User: The target is a VRR-NUC domain-containing protein from Micromonosporaceae.

Target sequence: MTPRQRNSGMTEAMLQSSILELARHHRLLAFHVYDSRRSAGIGFPDLCIAGPGGVIFAELKNDVLQPTPEQMTWLGTLEAGGAEVYLWRPTQWLDDTIATALARIAKPRAEVSGDAHHG

Starting minibinder: MSEEKKEILQEFRKKITDAIEEKIESFEKEVKEAKKNNGDFPELKKIGKRFYEEIAKMAKALFEFEDELEENEDVEFEYFGDFSYKRKKKK

Folding the sequences together gives this model.
Amino acid sequence: MTPRQRNSGMTEAMLQSSILELARHHRLLAFHVYDSRRSAGIGFPDLCIAGPGGVIFAELKNDVLQPTPEQMTWLGTLEAGGAEVYLWRPTQWLDDTIATALARIAKPRAEVSGDAHHG
Amino acid sequence: MSEEKKEILQEFRKKITDAIEEKIESFEKEVKEAKKNNGDFPELKKIGKRFYEEIAKMAKALFEFEDELEENEDVEFEYFGDFSYKRKKKK
């Protein structure tokens, strides 16, 4: 028996709207990186989200669609440059994976004194 | 935050947002050109690294400005053309 695909009823557009609203709550910068008005935007990730803790690029899919090879190439290029890259689905919204990532980049990395490494 | 500070932050945020959108477009073109010229992974890695660093720098400038504006009520901020700013004390 294959694992049951969770069908939240969320479209890509609904997922995008939810993520952007949460990013606004955290006062992050968030961009729709793909603009349908440009013919050359094939495969570029859907979102760029920036905070004091880093920059995320995310490709959004519903629970069943797979990223294209072009989309994977863009994500690989951005990751090689140091960005965090993700493929996000409604499942990652519902299990708080996305919320955790946004909360993390909403904080500066270097100044948190809660790190046990600091003596 | 006062209404005056909100307007200043909104203006700076818009300038940063516009600049980031320009960098995204420039990055898209650079990657496409590198791929057309049979660019290898090290070249794409350099392009991606520069792009990430530029976005991170601009985002950092905005978020530091926002924090300083909320924490320091009597300071003036001065914007410089590379998306940086300097704190100036009132006299």
């Amino acid at each position: 028996m294959t694992p049951r695909q969770r069908n939240s009823g969320m479209t890509e557009a609904m997922l995008q709207s939810s993520i952007l609203e949460l990013a606004r709550h955290h006062r992050l910068l968030a961009f729709h990186v793909y603009d349908s008005r440009r013919s050359a935007g094939i495969g570029f990730p859907d979102l760029c989200i920036a905070g004091p803790g880093g920059v995320i690029f995310a490709e959004l899919k519903n629970d069943v669609l797979q990223p294209t090879p072009e989309q994977m190439t863009w994500l690989g290029t951005l990751e090689a440059g140091g960005a965090e890259v993700y493929l996000w689905r409604p499942t990652q919204w519902l299990d708080d994976t996305i919320a955790t990532a946004l909360a993390r980049i909403a904080k500066p990395r270097a100044e948190v004194s809660g790190d046990a490494h600091h003596g | 935050m006062s209404e005056e500070k909100k307007e200043i932050l909104q203006e700076f945020r818009k300038k940063i947002t516009d600049a980031i959108e320009e960098k995204i477009e420039s990055f898209e073109k650079e990657v496409k050109e590198a791929k057309k010229n049979n660019g290898d992974f090290p070249e794409l890695k350099k392009i991606g690294k520069r792009f990430y660093e530029e976005i991170a720098k601009m985002a950092k400038a905005l978020f530091e400005f926002e924090d300083e504006l909320e924490e320091n009520e009597d300071v003036e901020f001065e914007y410089f053309g590379d998306f940086s700013y300097k704190r100036k004390k009132k006299k």

Model: All structures and binding outcomes discussed here are computed predictions, not measurements.

User: Can you tell me how binding shifts, if at all, with the binder swap E25S?

Model: Predicted binding doesn't shift appreciably. E25, in the binder's first helix, forms a salt bridge with the target's R38, whereas the short, neutral serine makes no lasting contact. That charge pair seems to contribute little, and the starting design remains the parent, the design on which the next swap is made.

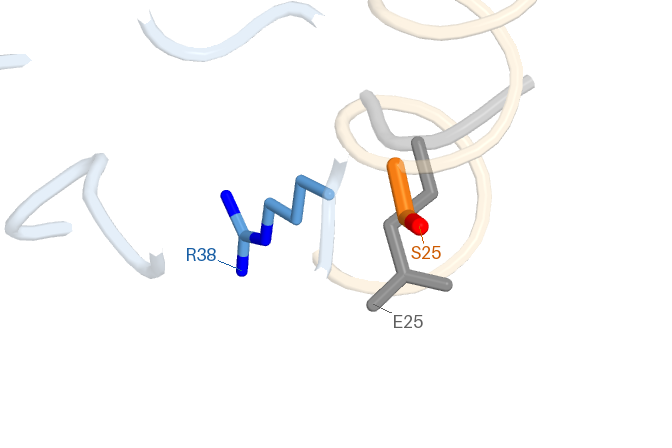
E25S beside the target's R38, with the old side chain in gray, the new one in orange and the target in blue. Here and below, any dashes link polar atoms that lie close in one sampled model; the discussion ignores those that don't recur across predictions.

User: Does the binder bind the target better with R13P?

Model: No, it is predicted to bind far worse. In the parent, R13 on the first helix hydrogen-bonds to the backbone of the target's R27 and L28 and rests against its L29. With proline, the binder has no reliable placement. Proline cannot donate those bonds and tends to disrupt helices, and either effect could contribute. The swap is dropped.

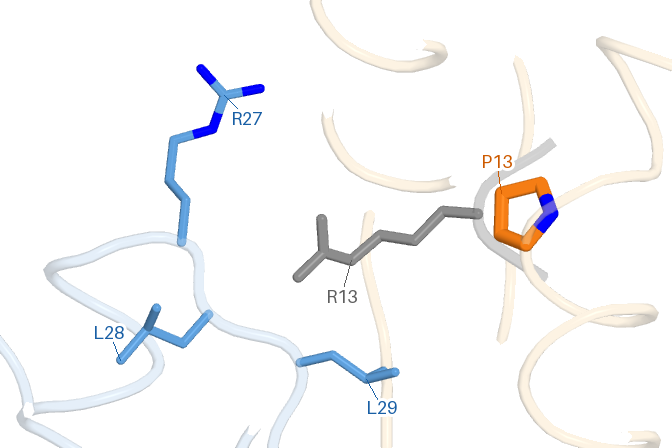
R13P with the target's R27, L28 and L29.

User: True or false: R13D strengthens binding to the target.

Model: False; predicted binding gets weaker, so R13 stays. Aspartate loses the backbone hydrogen bonds and only grazes the target's L29. Arginine is long and can donate hydrogen bonds to backbone carbonyls, while aspartate is short and acidic, which suggests that this site needs both reach and a donor.

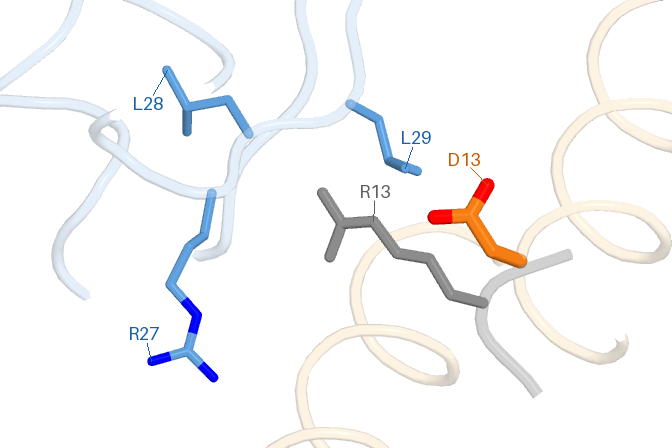
R13D with the target's R27, L28 and L29.

User: How is the thermodynamic favourability of binding affected by F51Y?

Model: It is computed to go down, and the parent is kept. F51, in the binder's second helix, lies against the target's F57 and L78, but tyrosine holds no stable contact there. The added hydroxyl probably suits this hydrophobic patch poorly. Next door, the binder's Y52 gains a hydrogen bond to the backbone of the target's G82 and loses contact with G81, an exchange that does not rescue the candidate.

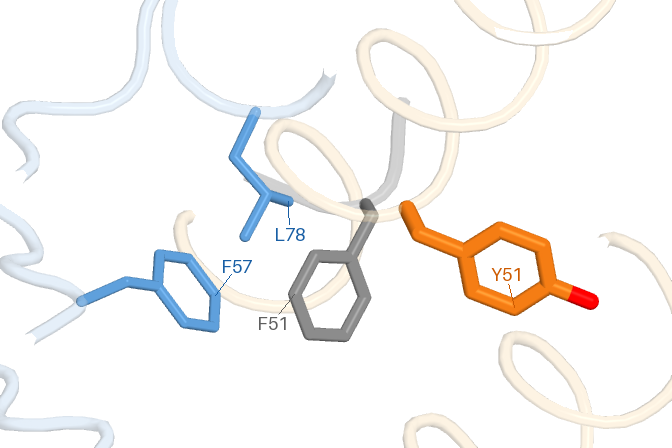
F51Y with the target's F57 and L78.

User: Will A59W let the binder engage the target more strongly?

Model: No, far less strongly, according to the prediction. A59, on the second helix, lightly brushes the target's L29, A50 and G51. With tryptophan, no dependable bound arrangement emerges. A likely reason is that the bulky ring cannot fit where the helix runs so close to the target. The parent is unchanged.

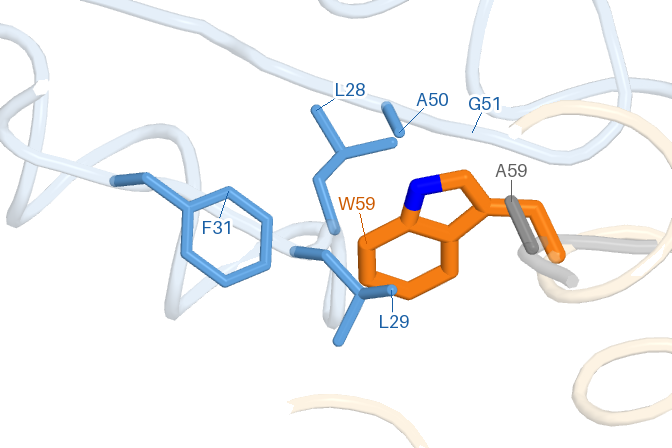
A59W, laid onto the parent's pose, with the target's L28, L29, F31, A50 and G51.

User: Could K32I cost the binder some of its grip on the target?

Model: No, the modelled grip stays about as before. Neither lysine nor isoleucine at this first-helix position keeps a steady hold on the target, so trading charge for a hydrophobic group has little to act on. Elsewhere, the binder's K49 loses contact with the target's G81 at no evident cost. The swap is not carried forward.

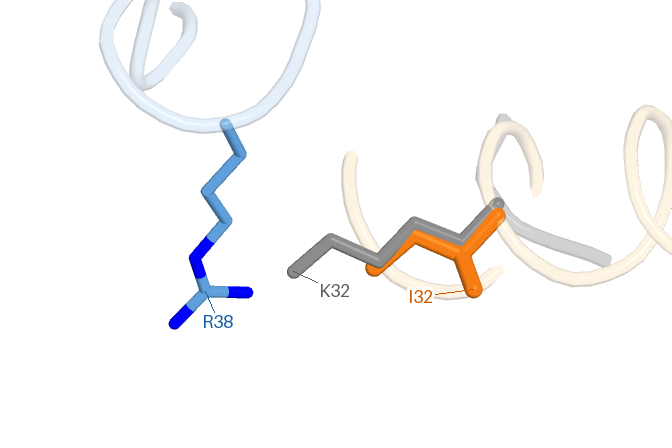
K32I near the target's R38, with the parent laid onto the new pose.

User: How does binding shift, if at all, with E21N?

Model: It is predicted to stay about level. E21, on the first helix, leans on the target's F31, and the shorter, neutral asparagine does the same. The negative charge therefore seems unnecessary for that contact, and the parent stays as it is.

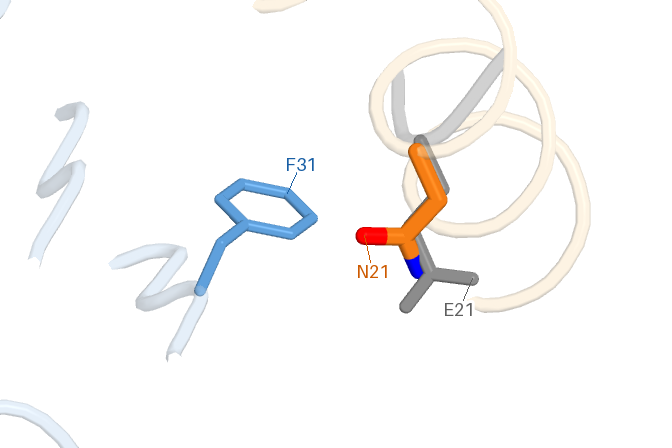
E21N with the target's F31.

User: Does the candidate with F51W bind the target better?

Model: No, it is predicted to bind worse. Tryptophan keeps contact with the target's F57 but exchanges its L78 for F44, and the binder shifts position. The binder's I24, F27 and I55 lose their contacts with the target's F44, L78 and V55, respectively. Together with F51Y, this suggests a site fitted to phenylalanine, with little tolerance for extra bulk or polarity. F51 is retained.

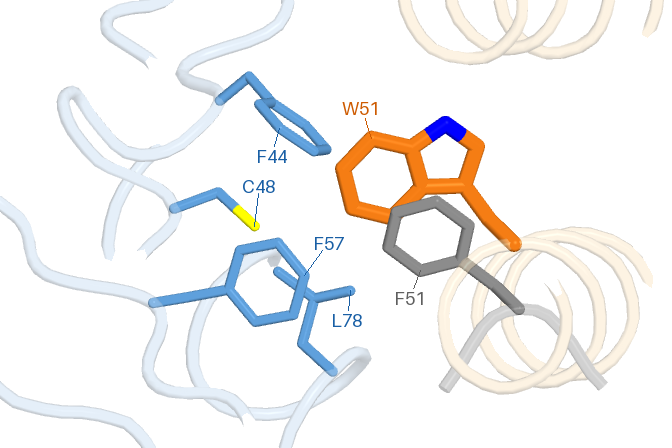
F51W with the target's F44, C48, F57 and L78.

User: True or false: E70D in the binder strengthens binding.

Model: False; computed binding is essentially unchanged. E70, on the second helix, forms a salt bridge with the target's R27 that the shorter aspartate does not keep. The binder also moves: its V31, F41 and L44 gain contacts with the target's I42, T73 and W74, respectively, while its I24 leaves the target's F44 and its F27 leaves W74 and L78. These changes may offset one another. The parent stands.

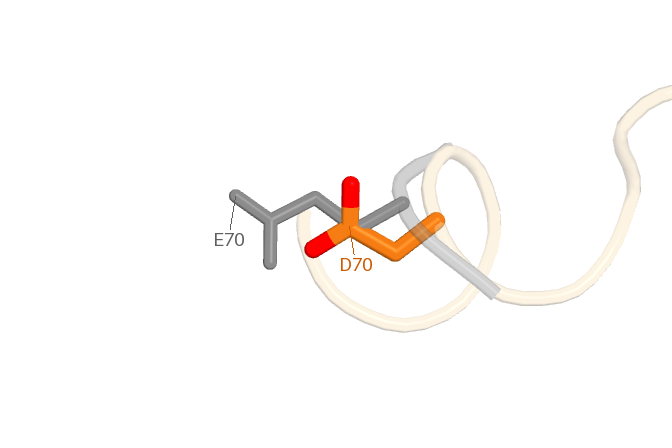
E70D, with the parent laid onto the new pose and no target residue close enough to draw.

User: What does L62R do to the thermodynamic favourability of binding?

Model: It goes down sharply in the prediction. L62, on the second helix, makes a hydrophobic contact with the target's L29, and with arginine the binder cannot be placed with confidence. Pushing a long, charged side chain into a contact between leucines is plausibly costly. The parent keeps L62.

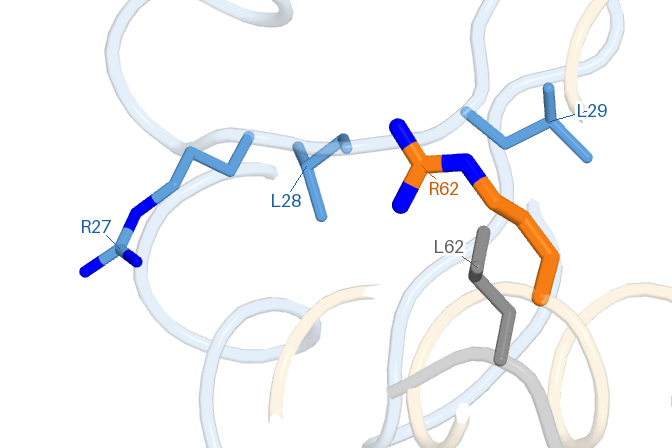
L62R with the target's R27, L28 and L29.

User: Will E70V let the binder engage the target more strongly?

Model: No, it is expected to engage about as strongly. Valine gives up the salt bridge to the target's R27. The binder's R13 also loses its hydrogen bond to the target's L28 backbone, and like charges draw close: binder R13 to target R27, and binder E28 to target D35. These changes look unfavourable, so the contacts don't explain the level result. The swap is set aside.

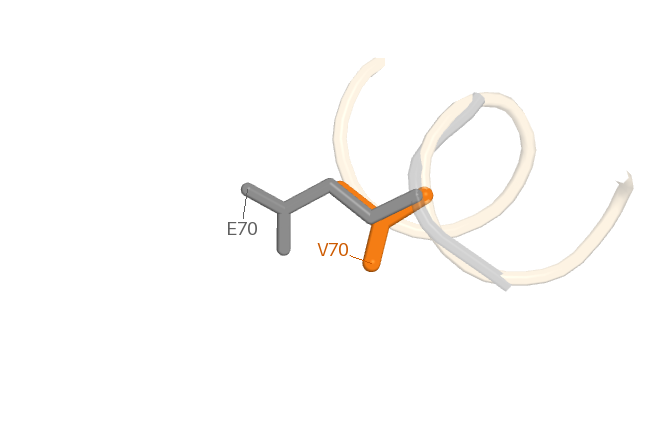
E70V, with the parent laid onto the new pose and no target residue near enough to show.

User: Could E70N cost the binder some of its grip?

Model: No, the predicted grip stays much as before. Asparagine also loses the salt bridge to the target's R27 and finds no regular partner. With aspartate, valine and asparagine all tolerated, the bridge looks dispensable, perhaps because water competes well for such charges. The parent is still the starting design.

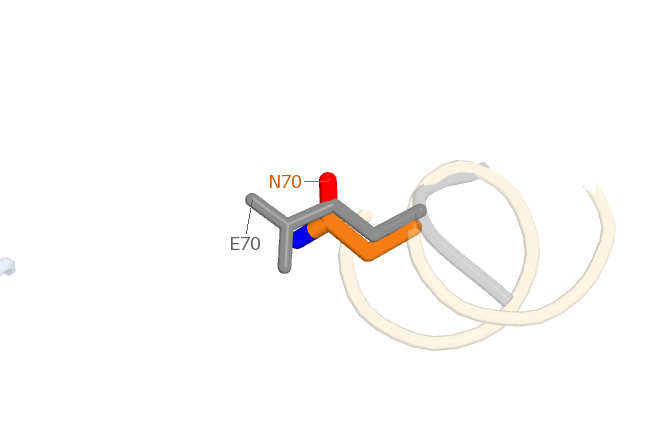
E70N, with the parent laid onto the new pose and no target residue within drawing range.

User: Can you tell me whether binding shifts with I55L?

Model: It shows no real shift in the prediction. On the second helix, I55 touches the target's V55, whereas leucine touches its F57 instead, and the binder's E70 loses its bridge to the target's R27. One hydrophobic contact appears to substitute for another on the same target strand. The parent keeps I55.

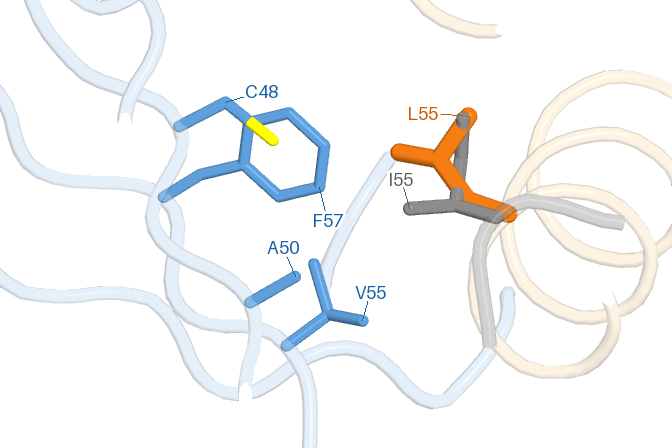
I55L with the target's C48, A50, V55 and F57.

User: Does the binder bind the target better with A59V?

Model: Yes, it is predicted to bind far better. Where alanine only skims the target's L29, A50 and G51, valine sits firmly against A50. The gain comes even though the binder's K49 and F63 lose contact with the target's G81 and L29, respectively. Valine probably fills a small hydrophobic gap that alanine leaves open and tryptophan overfills. This candidate becomes the parent.

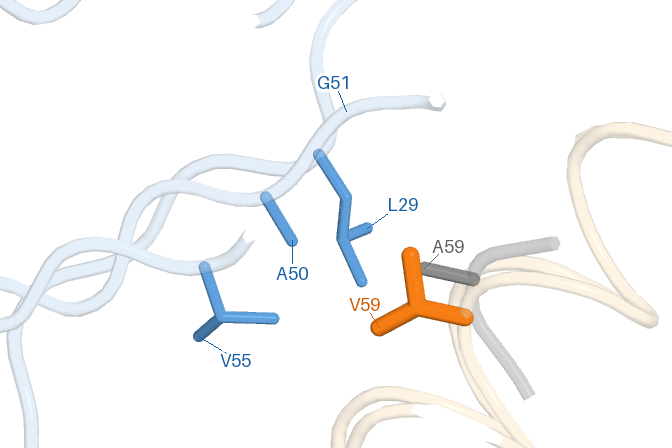
A59V with the target's L29, A50, G51 and V55.

User: True or false: adding R13I to this parent strengthens binding.

Model: False; modelled binding gets much weaker. Isoleucine's side chain cannot hydrogen-bond to the backbone of the target's R27 and L28, and it scarcely reaches L29. The binder's E21, Y52 and F63 also lose contacts, and new ones made by its E25, E28 and K35 do not compensate. As with proline and aspartate, losing arginine's hydrogen bonds is a likely cause. The A59V parent stays.

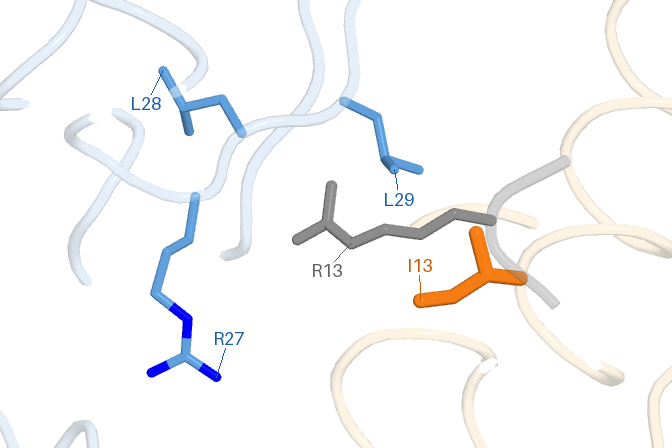
R13I with the target's R27, L28 and L29.

User: How does K32P affect the thermodynamic favourability of binding?

Model: It is computed to be largely unaffected. In the current parent, K32 hydrogen-bonds to the backbone of the target's A40. Proline instead meets the target's W74, and the binder's E28 gains contact with the target's G41. The new packing may balance the lost bond, and this part of the helix seems to tolerate proline. The swap is not kept.

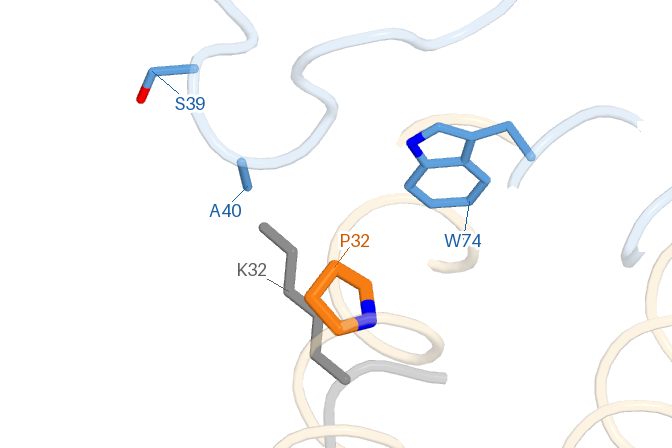
K32P with the target's S39, A40 and W74.

User: Will K49S make the binder engage the target more strongly?

Model: No, about as strongly, by prediction. K49, on the second helix, only grazes the target's G81 in this parent, and serine is similarly marginal against its A80 and G81. Neither side chain seems to bear much of the interface, and the parent is unchanged.

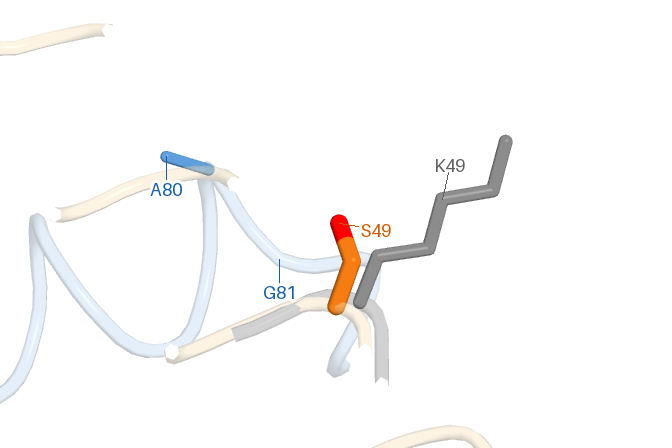
K49S with the target's A80 and G81.

User: Could E21Q cost the binder some of its grip on the target?

Model: No, the predicted grip tightens. Glutamine keeps glutamate's contact with the target's F31, adds packing against V33 and Y34, and hydrogen-bonds to the backbone of the target's H32 and Y34. Its amide can both donate and accept hydrogen bonds, which suits an exposed backbone. Asparagine has the same group but brought no gain on the earlier parent, so length probably matters too. This candidate becomes the parent.

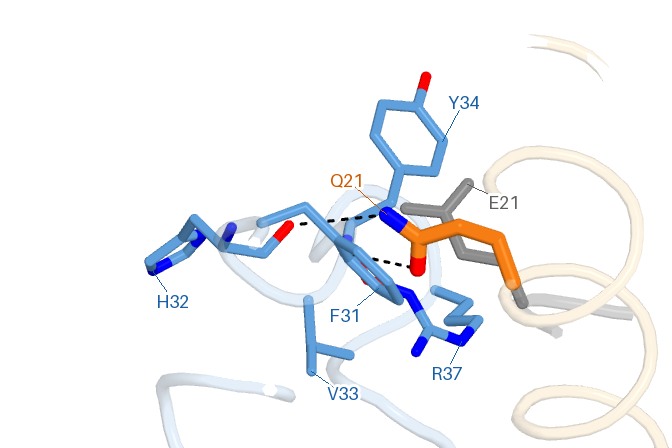
E21Q with the target's F31, H32, V33, Y34 and R37.

User: Which design comes out best overall?

Model: The one carrying A59V and E21Q, which is predicted to bind far better than the starting design and has a confidently modelled interface.

Final sequence: MSEEKKEILQEFRKKITDAIQEKIESFEKEVKEAKKNNGDFPELKKIGKRFYEEIAKMVKALFEFEDELEENEDVEFEYFGDFSYKRKKKK

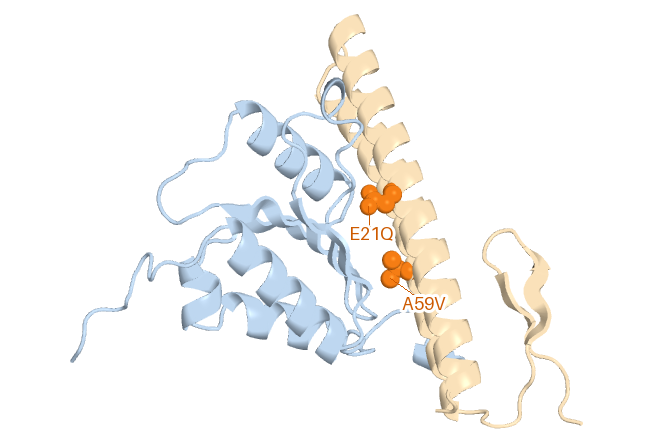
The whole final complex, with the target in pale blue, the binder in pale orange and the side chains changed by E21Q and A59V as orange spheres.

User: What does this target want from a binder?

Model: The predictions favour helices that cover its hydrophobic surface and hydrogen-bond to its backbone. On the binder's first helix, that means arginine at 13 for the backbone of the target's R27 and L28, and glutamine at 21 for that of H32 and Y34. On the second, they favour closely fitted nonpolar side chains: phenylalanine at 51 against the target's F57 and L78, valine at 59 against its A50, and leucine at 62 against its L29. The binder's F27, Y52 and F63 also pack broadly in the model, though no swap tests them.

Binder positions 25, 32, 49 and 70 tolerate the swaps tried, and 55 accepts leucine as well as isoleucine. The salt bridges from 25 and 70 appear to add little predicted affinity. The predictions argue against replacing R13, putting a larger or more polar ring at 51, overfilling 59, or bringing a charged side chain such as arginine into 62.